Side-chain replacements in a minibinder for an aspartate carbamoyltransferase regulatory subunit

The starting design is an 88-residue minibinder that lays a helix and a strand against its target, the aspartate carbamoyltransferase regulatory subunit from Acidobacteriota. All structures and outcomes here are computed predictions about the interface, not measurements.

Target sequence: MRIERIGNGIVLDHIQAGMGIEILNLFPKKLLKTKIDYASFIESPSLGEKDIIKIENMDVDPSTLMKMAILSPKITISIIREGKVKEKIRPTVPPIVEGVLSCNNPKCVSQQETYLTSKFKVTRGETTLTKQCLYCEHIKKSKLKLSS

Starting design: GRPVFTKAQMKKFFLIVLEIGAIHFTLPTKGIVLIIDIYEDKDGKTMLALTLKRGKMEENFEFEIKKTDTKSAVAERIANLFMNFRNQ

This is the structural model for those sequences.
């Protein structure tokens, strides 16, 4: 399957197959004027299968790039301008993730002190995501949605 | 056998899509291309156009989104149309 070339926007490639829905959910909510092409379960030499998403006239900020990498570690993001790849980004998840996640423990000091930057140790399994807050040590394990 | 999205997964997907804009969507099974366009017609009505393609087969649907319609109900209608097309 092929996705048509766009003039300006972003191409999200090498998304773990079935995770494209969750990647889309990271973007700002608008009612119109954004064209999105989504191809699911495309054959991929590196992943076996992948999702690809193309979004016209969209940019992505660093916190969203980090969240994408957490959800789908091999993701690549191509910035398209004038029909050409202007920049290609392969974000990585550092051992300690700062500033993008929040603690689920309402008693955590990071929920009470607004100047504190969130800090998490993140472990990605094949179907799970585990995050541990480094302030209160609270652990949250979440199942990632995969097609069966 | 390739995984196939369930109706519930498709409804959730379309809800997200309605919240962010129009989409062009292709599934690996059966080669279905789905296109959603939302626009205002000449009378100021919000319209949704849905195109479903598989090879040379194409079906087109167009309906009004009324202010009383929830995005969840619209997402379910789109999911039903998609599932019916896929099952042909």
């Amino acid at each position: 399957m092929r996705i048509e070339r766009i003039g300006n926007g972003i191409v999200l490639d090498h998304i773990q197959a079935g995770m494209g829905i969750e990647i889309l959910n990271l973007f700002p909510k608008k009612l119109l004027k954004t064209k999105i092409d989504y191809a699911s379960f495309i054959e991929s030499p590196s992943l076996g299968e992948k999702d690809i998403i193309k979004i016209e006239n969209m940019d992505v900020d660093p916190s969203t790039l980090m969240k994408m990498a957490i959800l789908s570690p091999k993701i690549t993001i191509s910035i398209i301008r004038e029909g050409k790849v202007k920049e290609k980004i392969r974000p990585t998840v550092p051992p300690i993730v700062e500033g993008v996640l929040s603690c689920n423990n309402p008693k955590c000091v990071s929920q009470q002190e607004t100047y504190l930057t969130s800090k998490f140790k993140v472990t990605r399994g094949e179907t799970t995501l585990t995050k541990q807050c480094l302030y209160c040590e609270h652990i949250k394990k979440s199942k990632l949605k995969l097609s069966s | 056998g390739r995984p196939v999205f369930t109706k519930a997964q498709m409804k959730k997907f379309f809800l997200i899509v309605l919240e962010i804009g129009a989409i062009h969507f292709t599934l690996p099974t059966k080669g279905i291309v789905l296109i959603i366009d939302i626009y205002e017609d000449k009378d100021g009505k919000t319209m949704l156009a849905l195109t479903l393609k598989r090879g040379k087969m194409e079906e087109n649907f167009e309906f009004e989104i009324k202010k009383t319609d929830t995005k969840s109900a619209v997402a379910e209608r789109i999911a039903n149309l998609f599932m019916n097309f896929r099952n042909q």

The binder's first strand pairs with the target backbone at Ile36, Tyr38 and Ser40, while its first helix covers the target's hydrophobic Ile21 and Leu24. Binder Arg2, Lys12 and Glu19 form salt bridges with target Glu49, Glu22 and Lys29, respectively. Each variant is made from, and compared with, the incumbent, meaning the best design so far.

Assume the binder has leucine in place of Ile20 and proline in place of Ile23. Does binding drop?

Prediction: Yes, it drops. Helix position 20 trades target Ile36 for Phe27, and loop position 23 leaves target Ile36 and Tyr38 for Lys33 and Thr34. Reduced cover of the target's hydrophobic strand residues may be the cost.

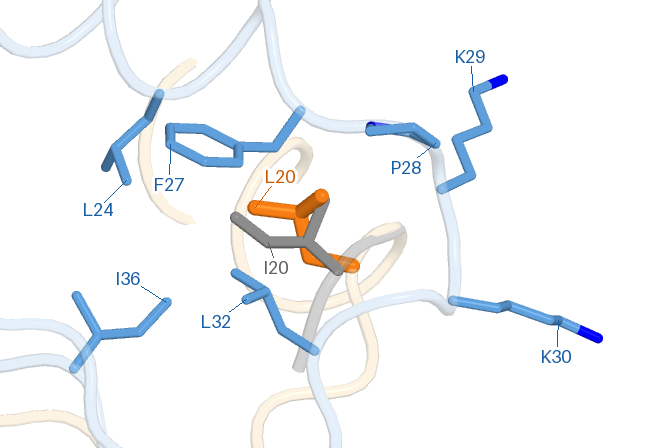
Leucine in place of Ile20 near target Phe27 and Ile36, with the old side chain gray, the new one orange and target residues blue. In every panel, a dashed line is a polar contact in that particular model; the text counts only contacts that most of the models share.

Is the variant with leucine in place of both Phe13 and Phe25 a poorer binder than the incumbent?

Prediction: No, it is a better binder, and both replacements are kept. In the helix, Leu13 retains target Ile21 and Tyr38 but gives up Leu24; in the strand, Leu25 still meets Tyr38. Smaller side chains may fit more easily, though the contacts alone do not explain the gain.

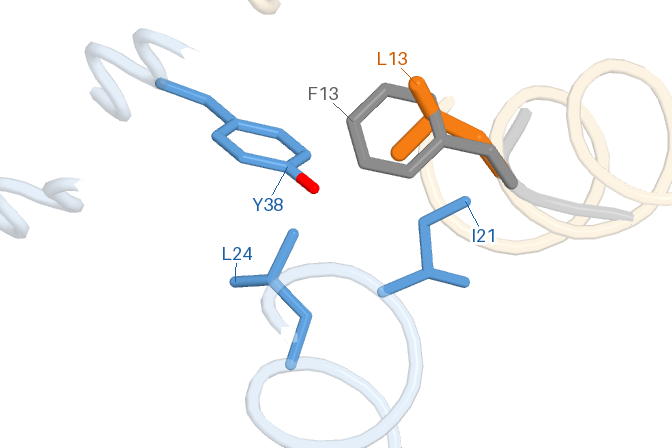
Leucine in place of Phe13, beside target Ile21, Leu24 and Tyr38.

Does the variant with arginine in place of Phe5 outperform the incumbent at binding?

Prediction: Yes, and it becomes the incumbent. Phenylalanine in this loop rests against target Ile21, Tyr38, Ser40 and Phe41. Arginine still lies against Ile21 and Phe41, but hydrogen-bonds to Tyr38 and Ser40 and forms a salt bridge with target Asp51, apparently suiting a partly polar site. The binder also shifts, bringing its Val17 onto target Ile36 and its Ile20 onto target Phe27.

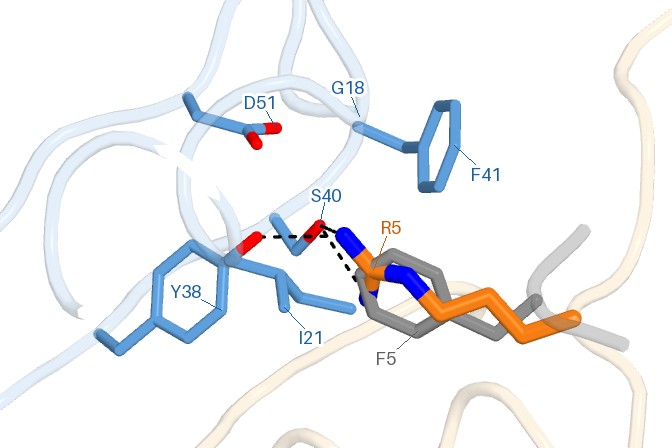
Arginine in place of Phe5, among target Ile21, Tyr38, Ser40, Phe41 and Asp51.

Weaker or stronger: the binder with glycine in place of Arg5 and leucine in place of Lys30?

Prediction: Much weaker. Glycine gives up the whole arginine network, loop position 30 loses its contact with target Phe41, and the binder moves. Either loss could contribute.

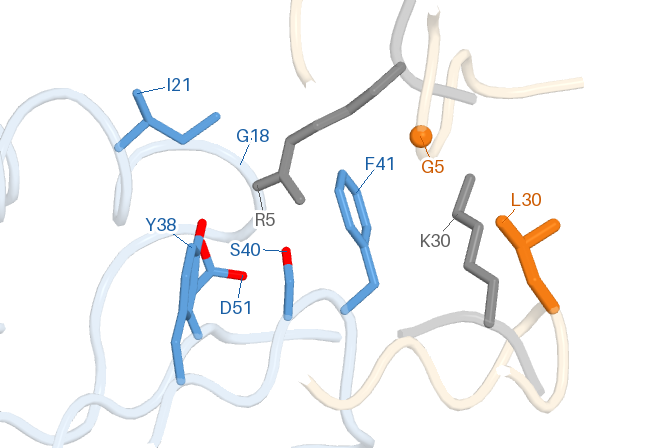
Glycine in place of Arg5 and leucine in place of Lys30, with target Tyr38, Phe41 and Asp51.

With alanine in place of Leu25, does the binder still hold onto the target as well as before?

Prediction: No, it holds on far less well. Leucine sits against target Ile36, which alanine's methyl group scarcely reaches. The bridge from binder Arg5 to target Asp51 and a backbone bond to target Ser40 also disappear, suggesting that bulk here steadies the wider interface.

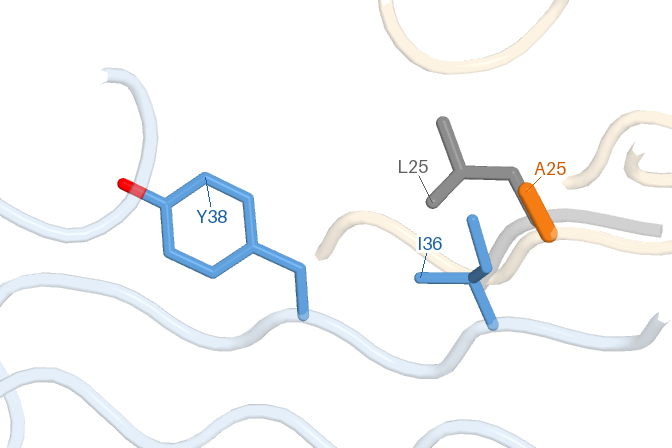
Alanine in place of Leu25, near target Ile36 and Tyr38.

Assume tryptophan is introduced in place of both Glu19 and Leu25. Does binding drop?

Prediction: Yes, sharply. In the incumbent, Glu19 contacts target Lys29 and Lys30, and Leu25 meets target Ile36. The variant cannot be placed reliably on the target, so crowding by the large rings is only a guess.

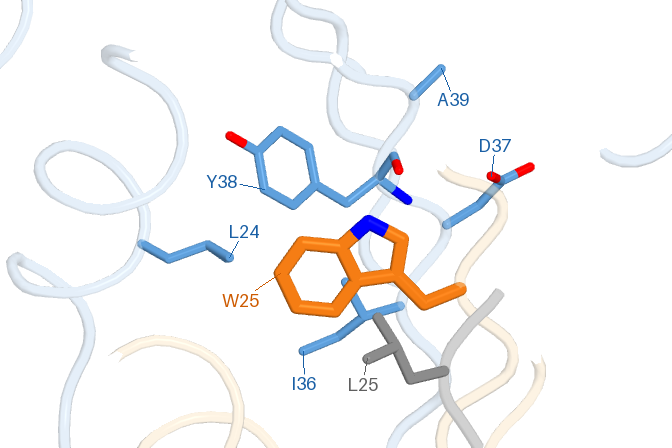
Tryptophan in place of Leu25, overlaid on the incumbent's pose near target Ile36 and Tyr38.

Is the variant with methionine in place of Thr26 and valine in place of Lys30 a poorer binder?

Prediction: Yes, a far poorer one. The backbone bonds of strand position 26 slide from target Ile36 and Tyr38 to Tyr38 and Ser40, with methionine touching target Met1 and Ala39. Val30 loses target Phe41. The altered strand pairing, the lost loop contact or both may be responsible.

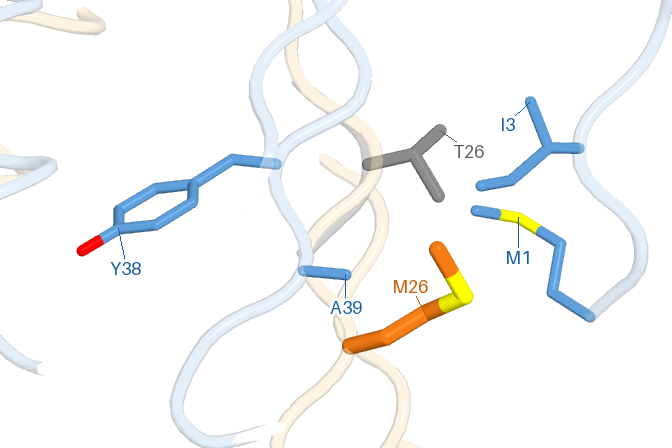
Methionine in place of Thr26 near target Met1 and Ala39, with the old binder overlaid on the new pose.

Does the variant with tyrosine in place of Lys12 and serine in place of Thr29 outperform the incumbent?

Prediction: No, it underperforms by a wide margin. On the helix, tyrosine reaches target Leu146 but reduces the salt bridge with Glu22 to a hydrogen bond. On the strand, serine loses threonine's packing and hydrogen bond with target Ser40. The added aromatic contact seems insufficient compensation.

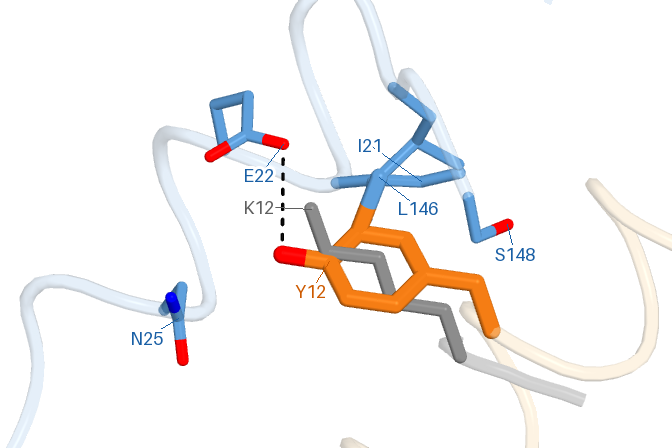
Tyrosine in place of Lys12, beside target Ile21, Glu22 and Leu146.

Weaker or stronger: the binder with arginine in place of Lys12 and lysine in place of Glu19?

Prediction: Far weaker. Arg12 keeps the bridge to target Glu22 but lies near the target's positive Lys145. Lys19 leaves target Lys29 and Lys30 to hydrogen-bond with Asn25 and Phe27. A more positive helix may be unwelcome among these target lysines.

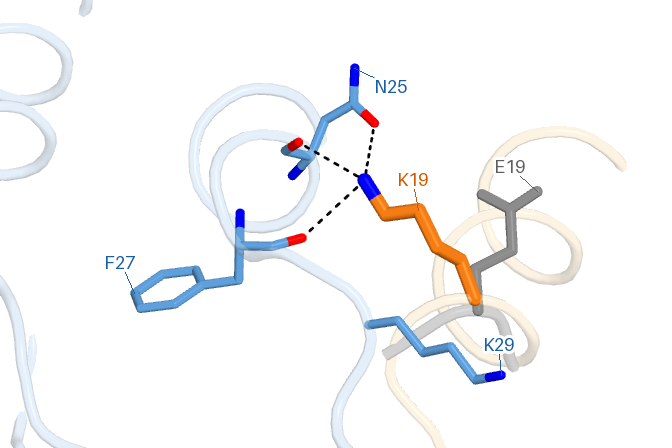
Lysine in place of Glu19, near target Asn25, Phe27 and Lys29.

With glutamate in place of Gly21, does the binder hold on as well as before?

Prediction: No, much less well. Both residues merely graze the target loop around Leu32 and Lys33, but with glutamate, binder Val17 loses target Ile36 and binder Glu19 loses its backbone bond to target Lys30. Glycine's flexibility may let this binder loop seat the neighboring helix.

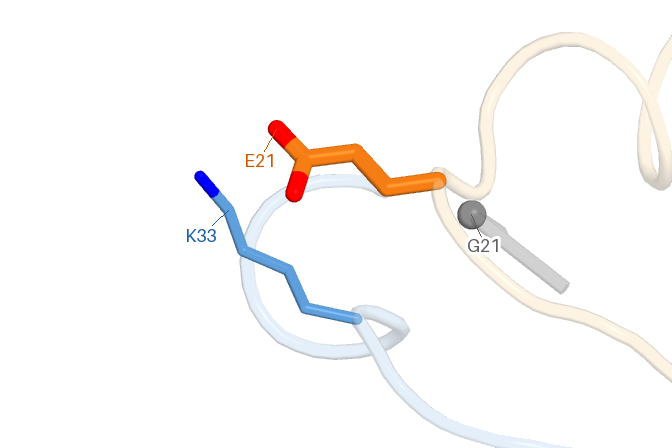
Glutamate in place of Gly21 near target Lys33, with the old binder overlaid on the new pose.

Assume the binder has lysine in place of Arg2 and arginine in place of Lys30. Does binding drop?

Prediction: No, it rises, and both replacements are carried forward. The salt bridge with target Glu49 passes from loop position 2 to position 30, which also keeps its contact with target Phe41. Combining packing and charge pairing in one residue may anchor the end of the strand better.

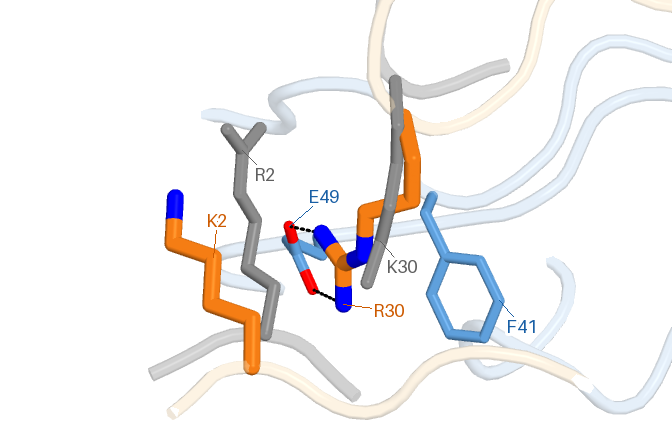
Lysine in place of Arg2 and arginine in place of Lys30, with target Phe41 and Glu49.

Is the variant with phenylalanine in place of Leu13 and glutamate in place of Arg30 a poorer binder?

Prediction: Yes, much poorer. Phe13 meets target Ile21 and Tyr38 as leucine does, but Glu30 loses target Phe41 and Glu49, and the binder shifts. Repulsion from Glu49 is plausible, although the larger residue at 13 may share the blame.

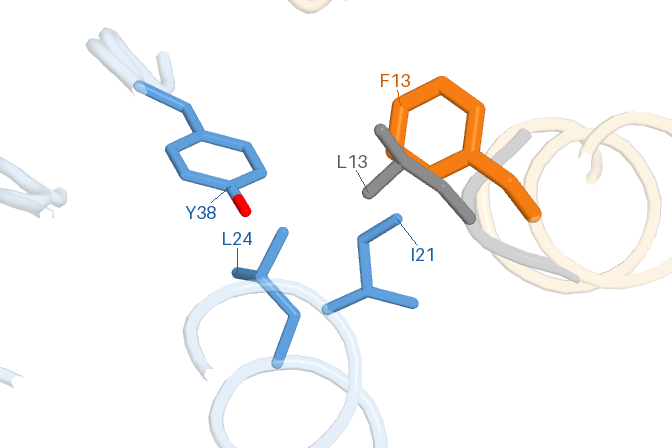
Phenylalanine in place of Leu13, beside target Ile21, Leu24 and Tyr38.

Does the variant with aspartate in place of Arg5 and valine in place of Gln9 outperform the incumbent?

Prediction: No, it falls far short. Aspartate makes no lasting target contact, probably because it is short and shares the charge of target Asp51. Helix position 9 only brushes the target before and after, though an effect there cannot be excluded.

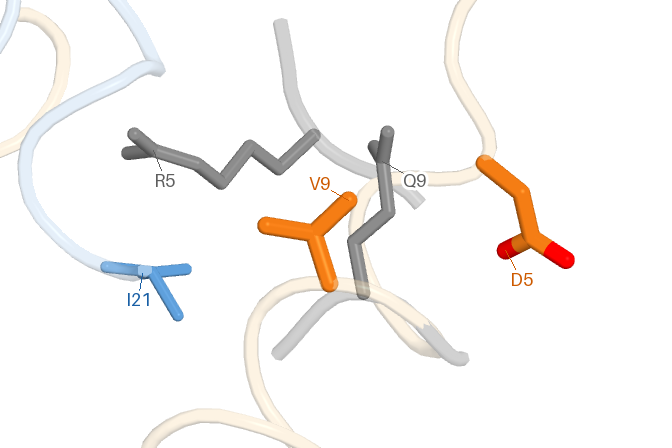
Aspartate in place of Arg5 and valine in place of Gln9 near target Ile21, with the old binder overlaid on the new pose.

Weaker or stronger: the binder with lysine in place of Gln9?

Prediction: Much weaker. Glutamine skims target Ile21 and Leu146, and lysine only Ile21, which explains little. However, binder Arg5 loses its contact with Ile21 and its hydrogen bonds to target Tyr38 and Ser40. A nearby positive charge may displace the arginine.

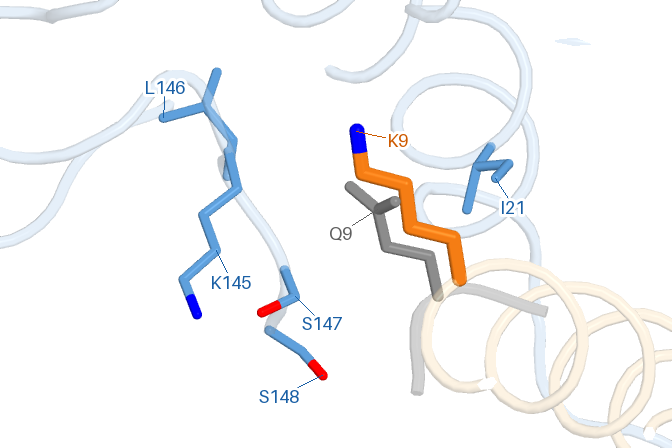
Lysine in place of Gln9, near target Ile21, Lys145 and Leu146.

With tryptophan in place of Arg5 and methionine in place of Leu27, does the binder hold on as well as before?

Prediction: No, its hold is far weaker. Tryptophan covers target Ile21, Tyr38, Ser40 and Phe41 without arginine's hydrogen bonds or salt bridge. Strand position 27 comes off Tyr38 as the binder shifts. Bulk seems a poor substitute for polar bonds, though neither replacement is tested alone.

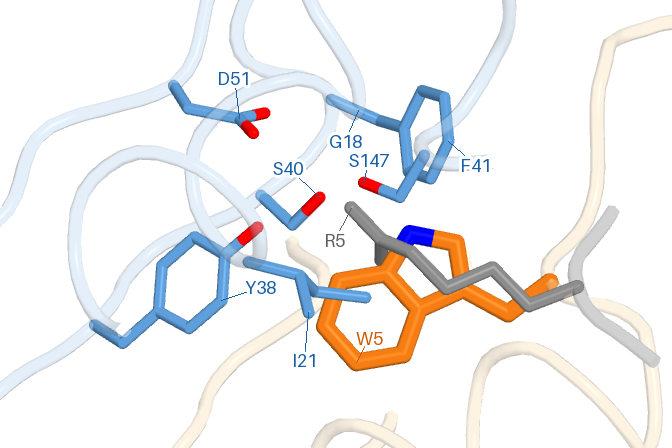
Tryptophan in place of Arg5, among target Ile21, Tyr38, Ser40, Phe41 and Asp51.

Assume the binder has leucine in place of Ile20 and threonine in place of Ile23. Does binding drop?

Prediction: No, it stays about level, and the incumbent remains. Leu20 keeps target Phe27 but loses Ile36. Thr23 preserves the contacts with target Lys33 and Thr34 and adds a hydrogen bond to the Thr34 backbone. The loss and gain may cancel, or both may be minor.

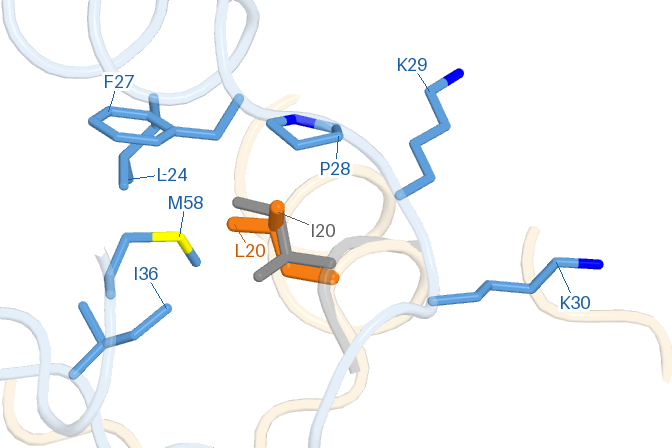
Leucine in place of Ile20, near target Phe27 and Ile36.

The best design overall carries Lys2, Arg5, Leu13, Leu25 and Arg30, and is predicted to bind far better than the start, with a confidently modelled interface.

Final design: GKPVRTKAQMKKLFLIVLEIGAIHLTLPTRGIVLIIDIYEDKDGKTMLALTLKRGKMEENFEFEIKKTDTKSAVAERIANLFMNFRNQ

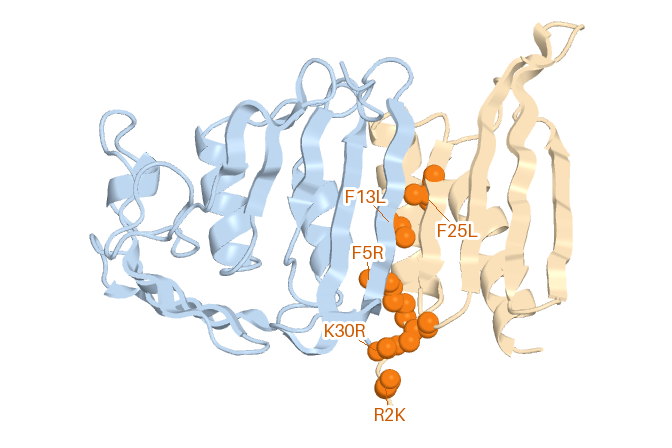
The final complex, with the target pale blue, the binder pale orange and side chains that differ from the start as orange spheres.

The predictions favor a binder whose residues 23 to 28 pair with the target backbone from Thr34 to Ser40, supported by arginines at binder positions 5 and 30. Both lie against target Phe41, and they reach Asp51 and Glu49, respectively. Medium-sized hydrophobic side chains at binder positions 13, 17, 20, 25 and 27 suit the target's Ile21, Phe27, Ile36 and Tyr38. The favored binder also keeps Lys12 opposite target Glu22, Glu19 beside target Lys29 and Thr29 against target Ser40, while leucine at 20 with threonine at 23 is tolerated.

The clearest things to avoid in the binder, each tested alone, are alanine at 25, glutamate at 21 and lysine at 9. Paired replacements also argue against removing either arginine or making the helix more positive.